The target is the bacterial flagellar protein FlgN, and the binder is a nanobody, numbered sequentially along its chain. Every structure and binding effect described here is computed, not measured.

Target sequence: MSHTTSTYFNKLTENLEDQIKIYRHLLEIVRKEKDILVAAELDELNENNRAKEAMLLKLRGLETQRMRLTTDLSSSLNLSVEAPRLLEIANHLNEAQGDRLRNLHSVLTLLLKRVQEYNKQNETLVNSALQNITGAMNALRDSLKEKPTYERKGDKKPTTSRSGQLVSREA

Starting nanobody: EVQLVESGGGLVQAGGSLRLSCAASGSISNFKGVGWYRQAPGKQRVVVASIDILSRIKYSNSVKGRFTISRDNAKNTVYLQMNSLKPEDTAVYYCWLSGTGDVDYWGQGTQVTVSS

Folding the sequences together gives this model.
């Protein structure tokens, strides 16, 4: 292996290790978000969202660097691929180095999946909370309005559709 | 492993609209990011719009308010709605997916030409 190839490999593994650190932080941030939402701590939610944005920014920078490093490493291995894949590069390295990249890839894949799973759970929690708030506001609004009352007291049959249009009552 | 095919490009007058589509040959729900890049003649490929791993949307300043990115995971498709097009938007537009820790996928590109 050339000295140049070894240098690019080392920089690539450092980049991937840094990405793993960022994903672990992001995972803790999305886990903490669930607790914050349950406790309705607005100030903590804003701080947690700022932390998410900071981590996403760092990750984007690392990914840009990774793309350059994979290109450089691929070229030093004489691979003619416009967008080289990490696992394909691993197949053109010695066994120890290839196994290192495969392991880093597995860890990143697992962390990404867990972050996305927690984020989806948090989105569901927020949406459910918003539906409950919206329903309460609509019920309060309806209870405060004066509107025409249809006399359905004697209607013992379930579920006929009601006439669908509100009529303005000035007279 | 995943192939991307862009469509919806073409020639349009300034002020017009186009909708770009990017069909993926596999699921797009587990990618770190999806987005659109563009490359004007003689220039580097630059980001236009992206959706990150937490579903946050970002736009370049030059397209904010005019372009809208979206995705339909059931159809494995990413969209770019382009309104109020300007001659400066003339470029080849590329669909982009960033894989799980490993792989970026790019489409072949679709030409968008905005005449004055």
């Amino acid at each position: 292996m050339s000295h140049t190839t070894s240098t690019y490999f080392n920089k690539l593994t450092e980049n991937l290790e840094d990405q793993i650190k960022i994903y672990r932080h992001l995972l803790e941030i999305v886990r903490k978000e669930k607790d914050i939402l349950v406790a309705a701590e607005l100030d903590e939610l804003n701080e947690n969202n700022r932390a998410k944005e900071a981590m996403l920014l760092k990750l984007r920078g690392l990914e840009t660097q990774r793309m350059r490093l994979t290109t450089d490493l691929s070229s030093s291995l004489n691979l003619s691929v416009e967008a080289p894949r990490l696992l394909e590069i691993a197949n053109h390295l010695n066994e120890a180095q290839g196994d290192r990249l495969r392991n880093l890839h597995s860890v990143l894949t697992l962390l990404l999946k867990r972050v996305q799973e927690y984020n989806k759970q948090n989105e569901t929690l927020v949406n459910s909370a918003l539906q409950n708030i919206t329903g309460a506001m609509n019920a309060l609004r309806d209870s405060l309005k004066e509107k025409p009352t249809y006399e359905r007291k004697g209607d013992k049959k379930p579920t006929t559709s009601r006439s669908g249009q509100l009529v303005s009552r000035e007279a | 492993e995943v192939q991307l095919v862009e469509s919806g490009g073409g020639l349009v007058q300034a002020g017009g609209s186009l909708r770009l589509s990017c069909a993926a040959s596999g699921s797009i729900s587990n990618f770190k990011g999806v987005g659109w890049y563009r490359q004007a003649p003689g220039k580097q490929r630059v980001v236009v719009a992206s959706i990150d791993i937490l579903s946050r949307i970002k736009y370049s300043n030059s397209v904010k308010g005019r372009f809208t990115i979206s995705r339909d995971n059931a159809k494995n498709t990413v969209y770019l709605q382009m309104n109020s097009l300007k001659p400066e938007d003339t470029a080849v537009y590329y669909c982009w997916l960033s894989g799980t820790g490993d792989v970026d996928y790019w489409g072949q590109g679709t030409q968008v030409t905005v005449s004055s």

The site is mostly helical, with a loop at target Ala83 to Arg85. It mixes nonpolar surface, including Tyr23, Leu56, Leu108 and Leu112, with charged residues such as Glu53, Glu63, Arg66 and Arg85. All substitutions are in the binder, and the starting design is the first running best.

Would a variant with asparagine in place of Ser50, alanine in place of Ser98, arginine in place of Asp102 and threonine in place of Val103 bind more weakly or more strongly?

Prediction: More weakly, most likely, with no reliable pose. Ser50 hydrogen-bonds to target Arg60, while Asp102 and Val103 hold target Arg66, Arg85 and Leu86. Another arginine may be repelled here, although no substitution is tested alone.

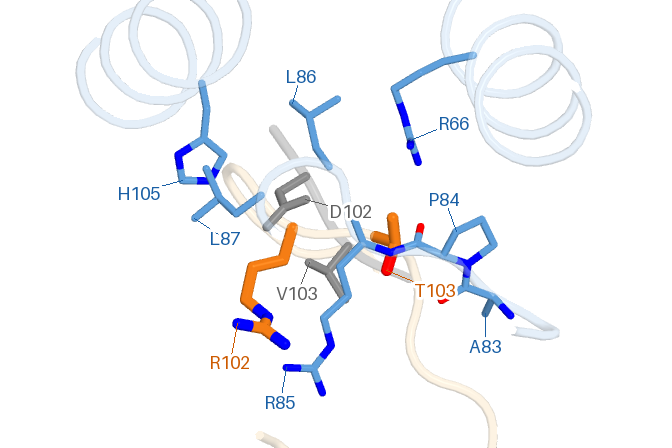
Arginine in place of Asp102 and threonine in place of Val103, overlaid on the earlier pose near target Arg66 and Arg85, with old side chains gray, new ones orange and target residues blue. In every panel, a dashed line is a polar contact in that particular model; the description keeps to bonds found in a majority of the models.

Does binding improve or worsen with leucine in place of Ile53, alanine in place of Leu54 and aspartate in place of Gly101?

Prediction: It worsens, and the modelled placement is uncertain. Ile53 rests on target Tyr23 and Leu112, and Leu54 on target Lys52, Leu56 and Asn119. Alanine is probably too short to cover the latter patch.

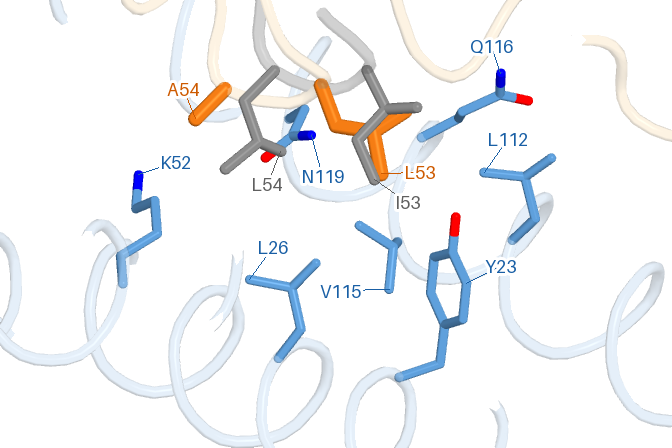
Leucine in place of Ile53 and alanine in place of Leu54, with target Tyr23, Lys52 and Leu112.

How is the bound state affected by alanine in place of Ser55, isoleucine in place of Thr100 and aspartate in place of Gly101?

Prediction: It is stabilised, making this the running best. In CDR3, Ile100 trades threonine's backbone hydrogen bonds to target His105 and Thr109 for wider packing on target Tyr23, His105, Leu108 and Leu112, a plausible fit for a nonpolar side chain. Asp101 adds contact with target Arg85 and a backbone hydrogen bond to target Arg66. Position 55 stays peripheral. The pose also shifts, so credit cannot be divided.

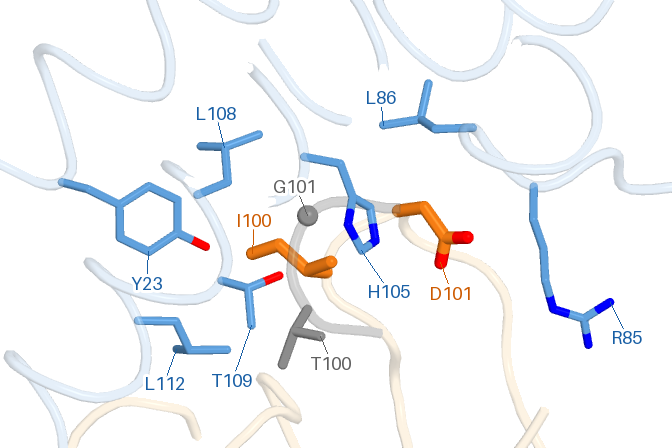
Isoleucine in place of Thr100 and aspartate in place of Gly101, with target Tyr23, Arg85 and Leu112.

Is the interaction reinforced by glutamine in place of Leu54 and valine in place of Ile100?

Prediction: No, it is likely badly undermined, and no convincing complex emerges. Glutamine brings a polar group against target Leu56, and valine offers less surface to target Leu108 and Leu112. Two nonpolar contacts may suffer at once.

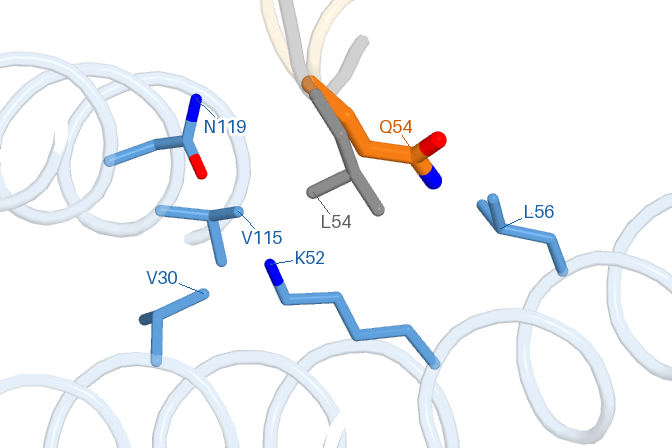
Glutamine in place of Leu54, overlaid on the earlier pose beside target Lys52, Leu56 and Asn119.

Would threonine in place of Asp102 give weaker or stronger binding than the running best?

Prediction: Stronger, most likely, and it is carried forward. Asp102 forms a salt bridge with target Arg66 but also sits close to the negative target Glu63. Threonine still leans on Arg66 and hydrogen-bonds to the backbone of target Pro84, while binder Asp101 gains a salt bridge to target Arg85. This substitution stands alone, suggesting that relieved repulsion and new bonds outweigh the lost pairing.

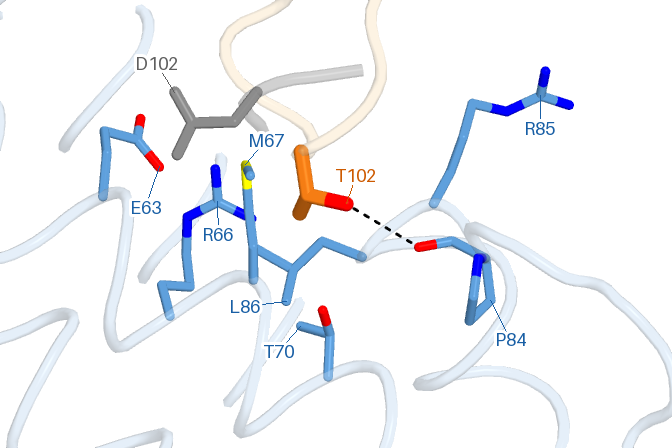
Threonine in place of Asp102, with target Glu63, Arg66 and Pro84.

Do leucine in place of Lys32, phenylalanine in place of Ala55 and aspartate in place of Thr102 help or hurt binding?

Prediction: They hurt it greatly, leaving the pose unresolved. Lys32's salt bridge to target Glu63 is removed, and a bulky ring occupies a position that only grazes the target. Restoring Asp102 undoes the previous gain, which probably contributes.

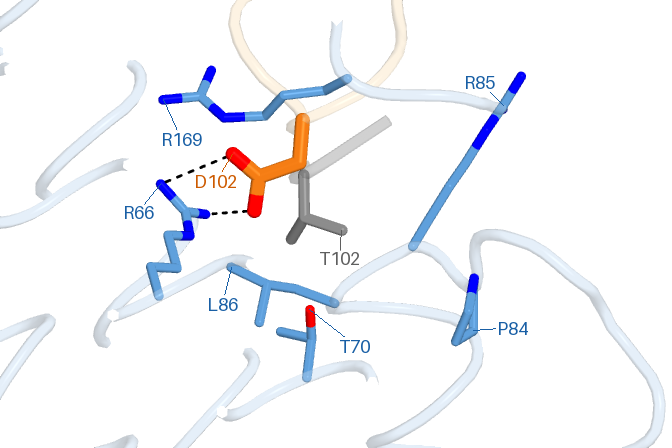
Aspartate in place of Thr102, with target Arg66, Pro84 and Arg85.

What happens to the bound state with tyrosine in place of Leu54, asparagine in place of Arg56 and tyrosine in place of Asp101?

Prediction: It is strongly destabilised, with no trustworthy placement. Neutral side chains cannot keep Arg56's salt bridge to target Glu53 or Asp101's to target Arg85. Tyrosine may also fit poorly where Leu54 packs.

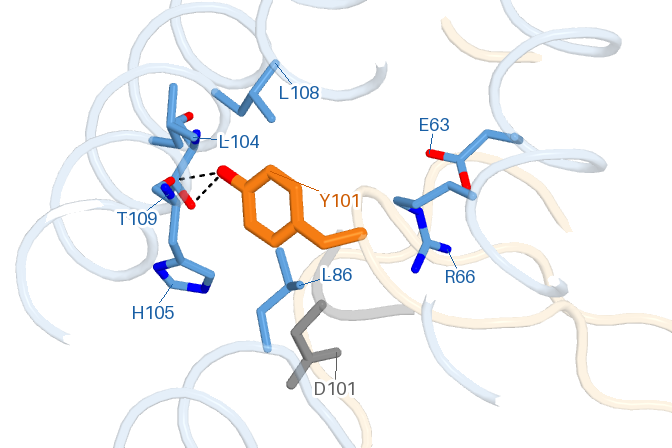
Tyrosine in place of Asp101, with target Arg66, Leu86 and His105.

Are arginine in place of Phe31, serine in place of Leu54, lysine in place of Arg56 and tryptophan in place of Asp101 likely to reinforce the interaction?

Prediction: No, they likely weaken it severely, and the docking is uncertain. Phe31 bonds to target Gln116 through backbone, and lysine preserves the charge at 56. The likelier costs are Leu54's packing and Asp101's pairing with target Arg85.

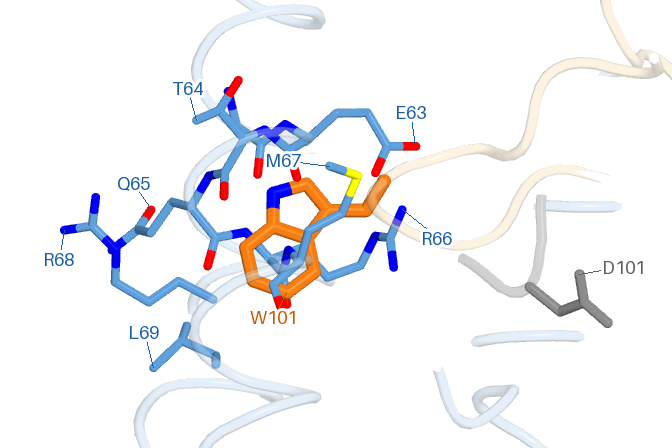
Tryptophan in place of Asp101, overlaid on the earlier pose near target Glu63, Arg66 and Met67.

Would serine in place of Arg56 and glycine in place of Asp101 make binding weaker or stronger?

Prediction: Much weaker, most likely, with no dependable pose. Neither adds bulk, so crowding is an unlikely cause. Losing the salt bridges to target Glu53 and Arg85 together is the simplest explanation.

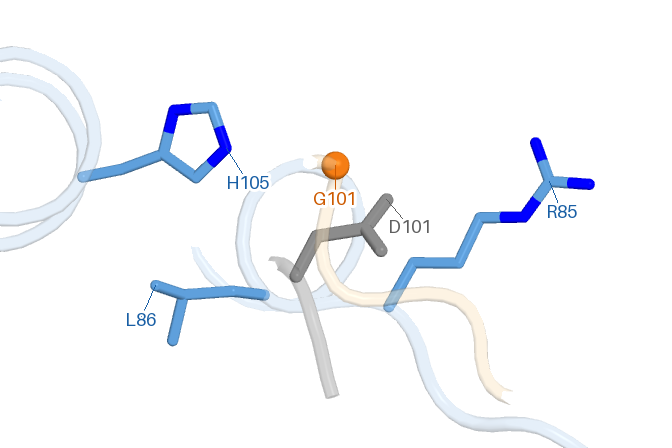
Glycine in place of Asp101, with target Arg85, Leu86 and His105.

Is binding improved or worsened by phenylalanine in place of Leu54, valine in place of Arg56, tyrosine in place of Asp101 and aspartate in place of Tyr105?

Prediction: It is sharply worsened, and the binder finds no clear position. The same two salt bridges are removed, along with Tyr105's packing on target Arg85. The new aspartate apparently cannot compensate.

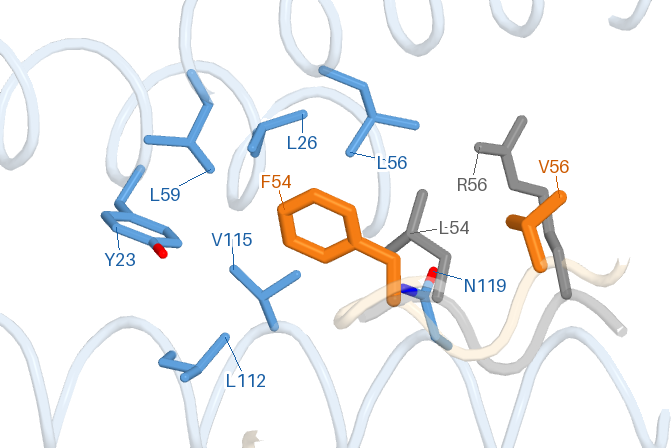
Phenylalanine in place of Leu54 and valine in place of Arg56, with target Tyr23, Leu56 and Asn119.

How does the bound state respond to arginine in place of Lys32, phenylalanine in place of Ile53, threonine in place of Arg56 and aspartate in place of Thr102?

Prediction: It is greatly destabilised, and its geometry is doubtful. Position 32 keeps its charge, but the bridge to target Glu53 goes and the less favored Asp102 returns. Phenylalanine may also sit awkwardly where Ile53 meets target Leu56 and Leu112.

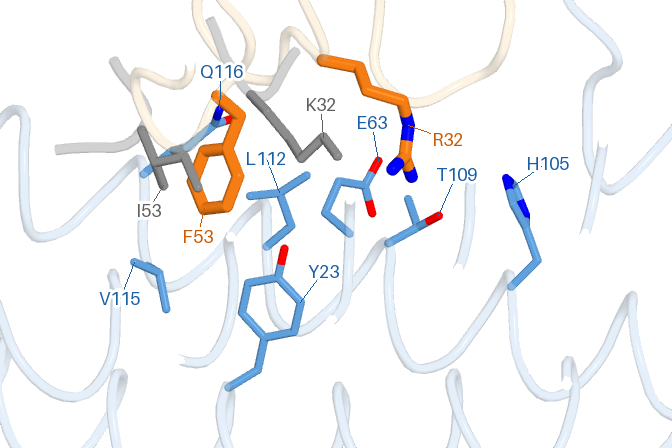
Phenylalanine in place of Ile53 and arginine in place of Lys32, with target Tyr23, Glu63 and Leu112.

Is the interaction strengthened by leucine in place of Lys32, methionine in place of Ile53, serine in place of Ala55 and leucine in place of Ile100?

Prediction: Yes, probably, and all four enter the running best. In CDR1, Leu32 packs on target Glu63 and Leu112, giving up a salt bridge but removing a positive charge near target Arg66. Met53 reaches target Tyr23 and Leu59. Leu100 packs on target Leu108 and Thr109, and its backbone bonds to Arg66. Ser55 makes little contact. Together they suggest that nonpolar packing can replace lysine's mixed electrostatics.

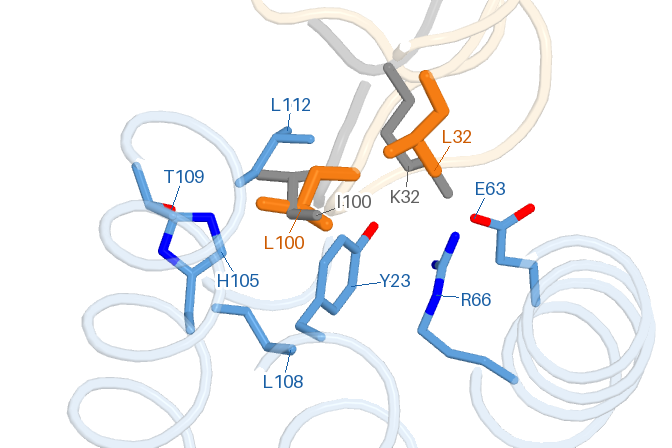
Leucine in place of both Ile100 and Lys32, with target Glu63, Arg66, Leu108 and Leu112.

Would a variant with leucine in place of both Met53 and Asp101 bind more weakly or more strongly?

Prediction: More strongly, most likely, so it becomes the running best. Leu53 lies on target Leu56 and Leu112 and keeps the backbone bond to target Gln116. Leu101 gives up the salt bridge to target Arg85 but packs on target Leu86, His105 and Leu108. Binder Glu1 now pairs with Arg85, which may soften that loss.

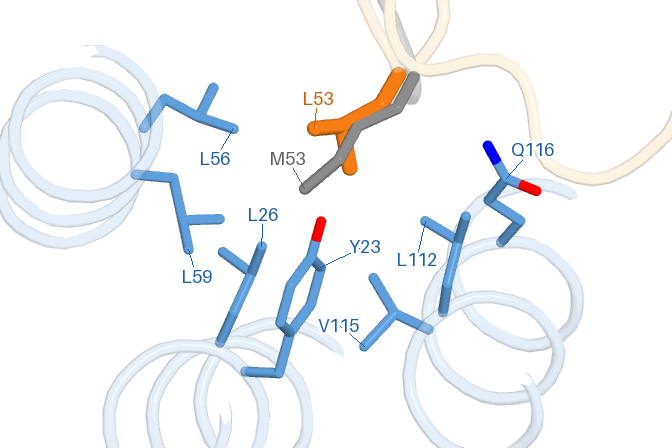
Leucine in place of Met53, with target Leu56, Leu112 and Gln116.

Does binding get better or worse with aspartate in place of Asn30, methionine in place of Leu54, aspartate in place of Leu100 and histidine in place of Tyr105?

Prediction: Far worse, and the pose shifts. Asp100 abandons leucine's packing on target Leu108, Thr109 and Leu112, probably because a charge suits that surface poorly. Met54 loses target Asn119, His105 of the binder loses tyrosine's hydrogen bond to target Arg85, and binder Leu53 leaves Leu112. A new salt bridge from Asp30 to target Lys120 does not rescue the variant.

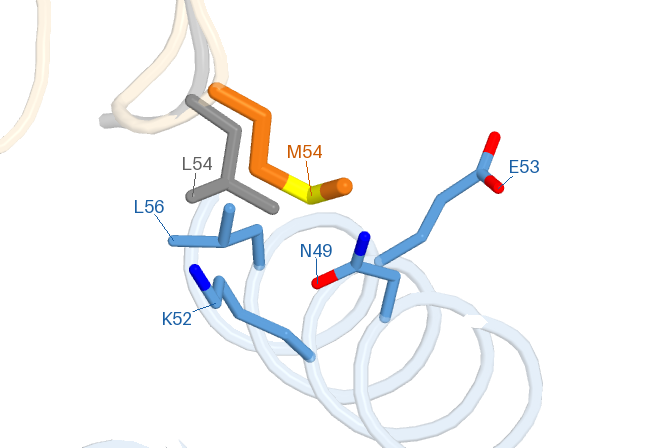
Methionine in place of Leu54, with the old binder overlaid on the new pose, near target Lys52, Glu53 and Leu56.

What do lysine in place of Arg56 and isoleucine in place of Lys58 do to the bound state?

Prediction: They destabilise it. Lys56 still forms the salt bridge to target Glu53, and Ile58 removes a like charge near target Arg60 while making no lasting contact. These contacts do not explain the loss.

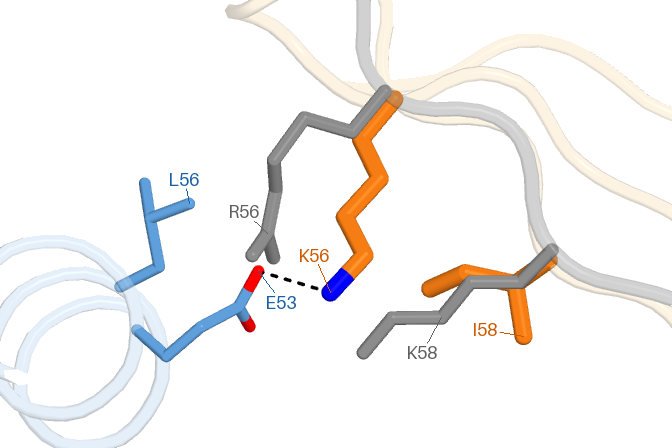
Lysine in place of Arg56 and isoleucine in place of Lys58, with target Glu53 and Leu56.

Is the interaction reinforced by proline in place of Phe31, isoleucine in place of Leu100, aspartate in place of Leu101 and leucine in place of Val103?

Prediction: Yes, most likely, and all four are kept. Asp101 bridges to target Arg85 and hydrogen-bonds to the backbone of target Leu86 and Leu87. Ile100 packs on target His105, Leu108 and Leu112, and Leu103 moves from valine's contact with target Ala83 to target Glu63, Arg66 and Met67. Pro31 keeps the backbone bond to target Gln116, which binder Asn30 now also engages. Both directions of the exchange at 101 thus appear in improved variants, so neither residue is shown to be superior.

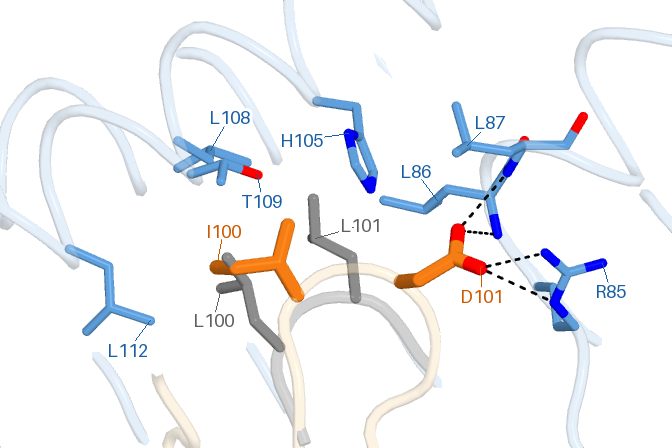
Aspartate in place of Leu101 and isoleucine in place of Leu100, with target Arg85, Leu86, Leu87 and Leu112.

Would aspartate in place of both Ile51 and Ser55, with threonine in place of Tyr59, weaken or strengthen binding?

Prediction: Weaken it greatly, leaving no credible pose. Ile51 and Tyr59 make no sustained target contact, so the cause may be indirect: a charge at the normally buried position 51 could disturb CDR2. Asp55 might also repel target Glu123.

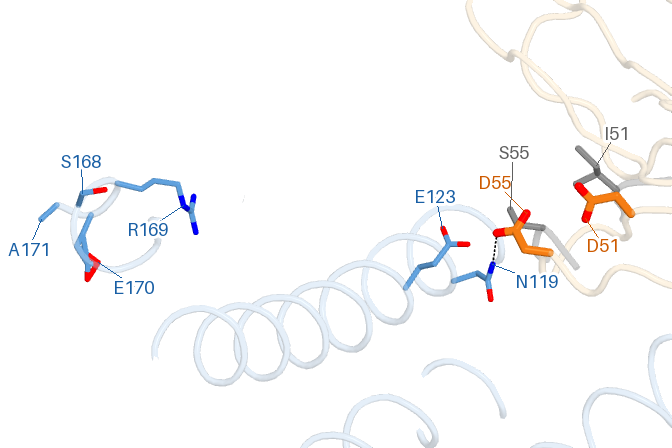
Aspartate in place of both Ser55 and Ile51, with target Asn119 and Glu123.

Is binding improved or worsened by valine in place of Ile51, phenylalanine in place of Leu53, leucine in place of Tyr59 and phenylalanine in place of Leu103?

Prediction: It is worsened by a wide margin. Phe53 spreads onto target Tyr23 and Leu59, and Phe103 moves toward target Thr70, Thr71 and Pro84, while binder positions 51 and 59 stay clear of the target. However, binder Asn30 and Pro31 lose their bonds to target Gln116. The larger rings may displace CDR1, so broader contact need not mean better fit.

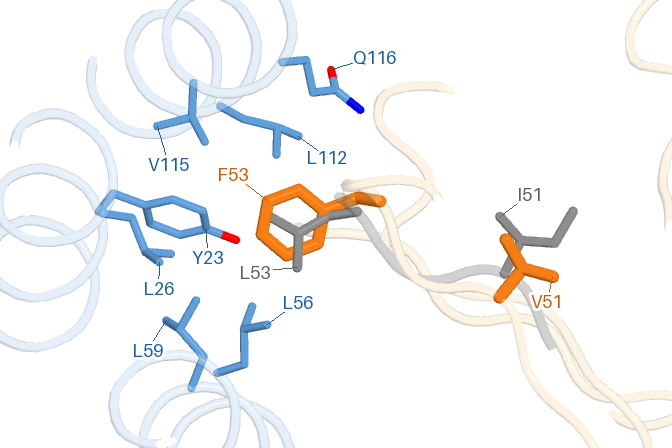
Phenylalanine in place of Leu53 and valine in place of Ile51, with target Tyr23, Leu59 and Gln116.

The overall best is the variant that introduces Pro31 and Leu103. It has a confidently modelled interface and is predicted to bind far better than the start.

Final sequence: EVQLVESGGGLVQAGGSLRLSCAASGSISNPLGVGWYRQAPGKQRVVVASIDLLSRIKYSNSVKGRFTISRDNAKNTVYLQMNSLKPEDTAVYYCWLSGIDTLDYWGQGTQVTVSS

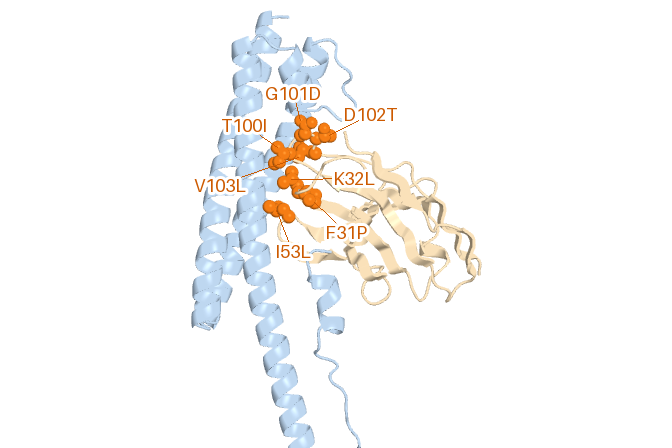
The final complex, with the target pale blue, the binder pale orange and side chains that differ from the start as orange spheres.

The predictions favor aliphatic side chains at binder positions 32, 53 and 100, gathered around target Leu112, and leucine at 103 against target Met67. They favor keeping Leu54 on target Leu56 and Arg56 paired with target Glu53: every variant changing either fares worse, though always with other substitutions. Position 101 accepts aspartate, which engages target Arg85 and the neighbouring backbone, or leucine, which packs nearby. At 102, threonine is preferred to aspartate, the only preference tested alone. Binder positions 30, 31 and 53 supply hydrogen bonds to target Gln116.

The predictions disfavor variants with aromatic rings at 53, 54 or 101, small or polar residues at 54, a charge at 51 or 100, or simultaneous loss of the salt bridges to target Glu53 and Arg85.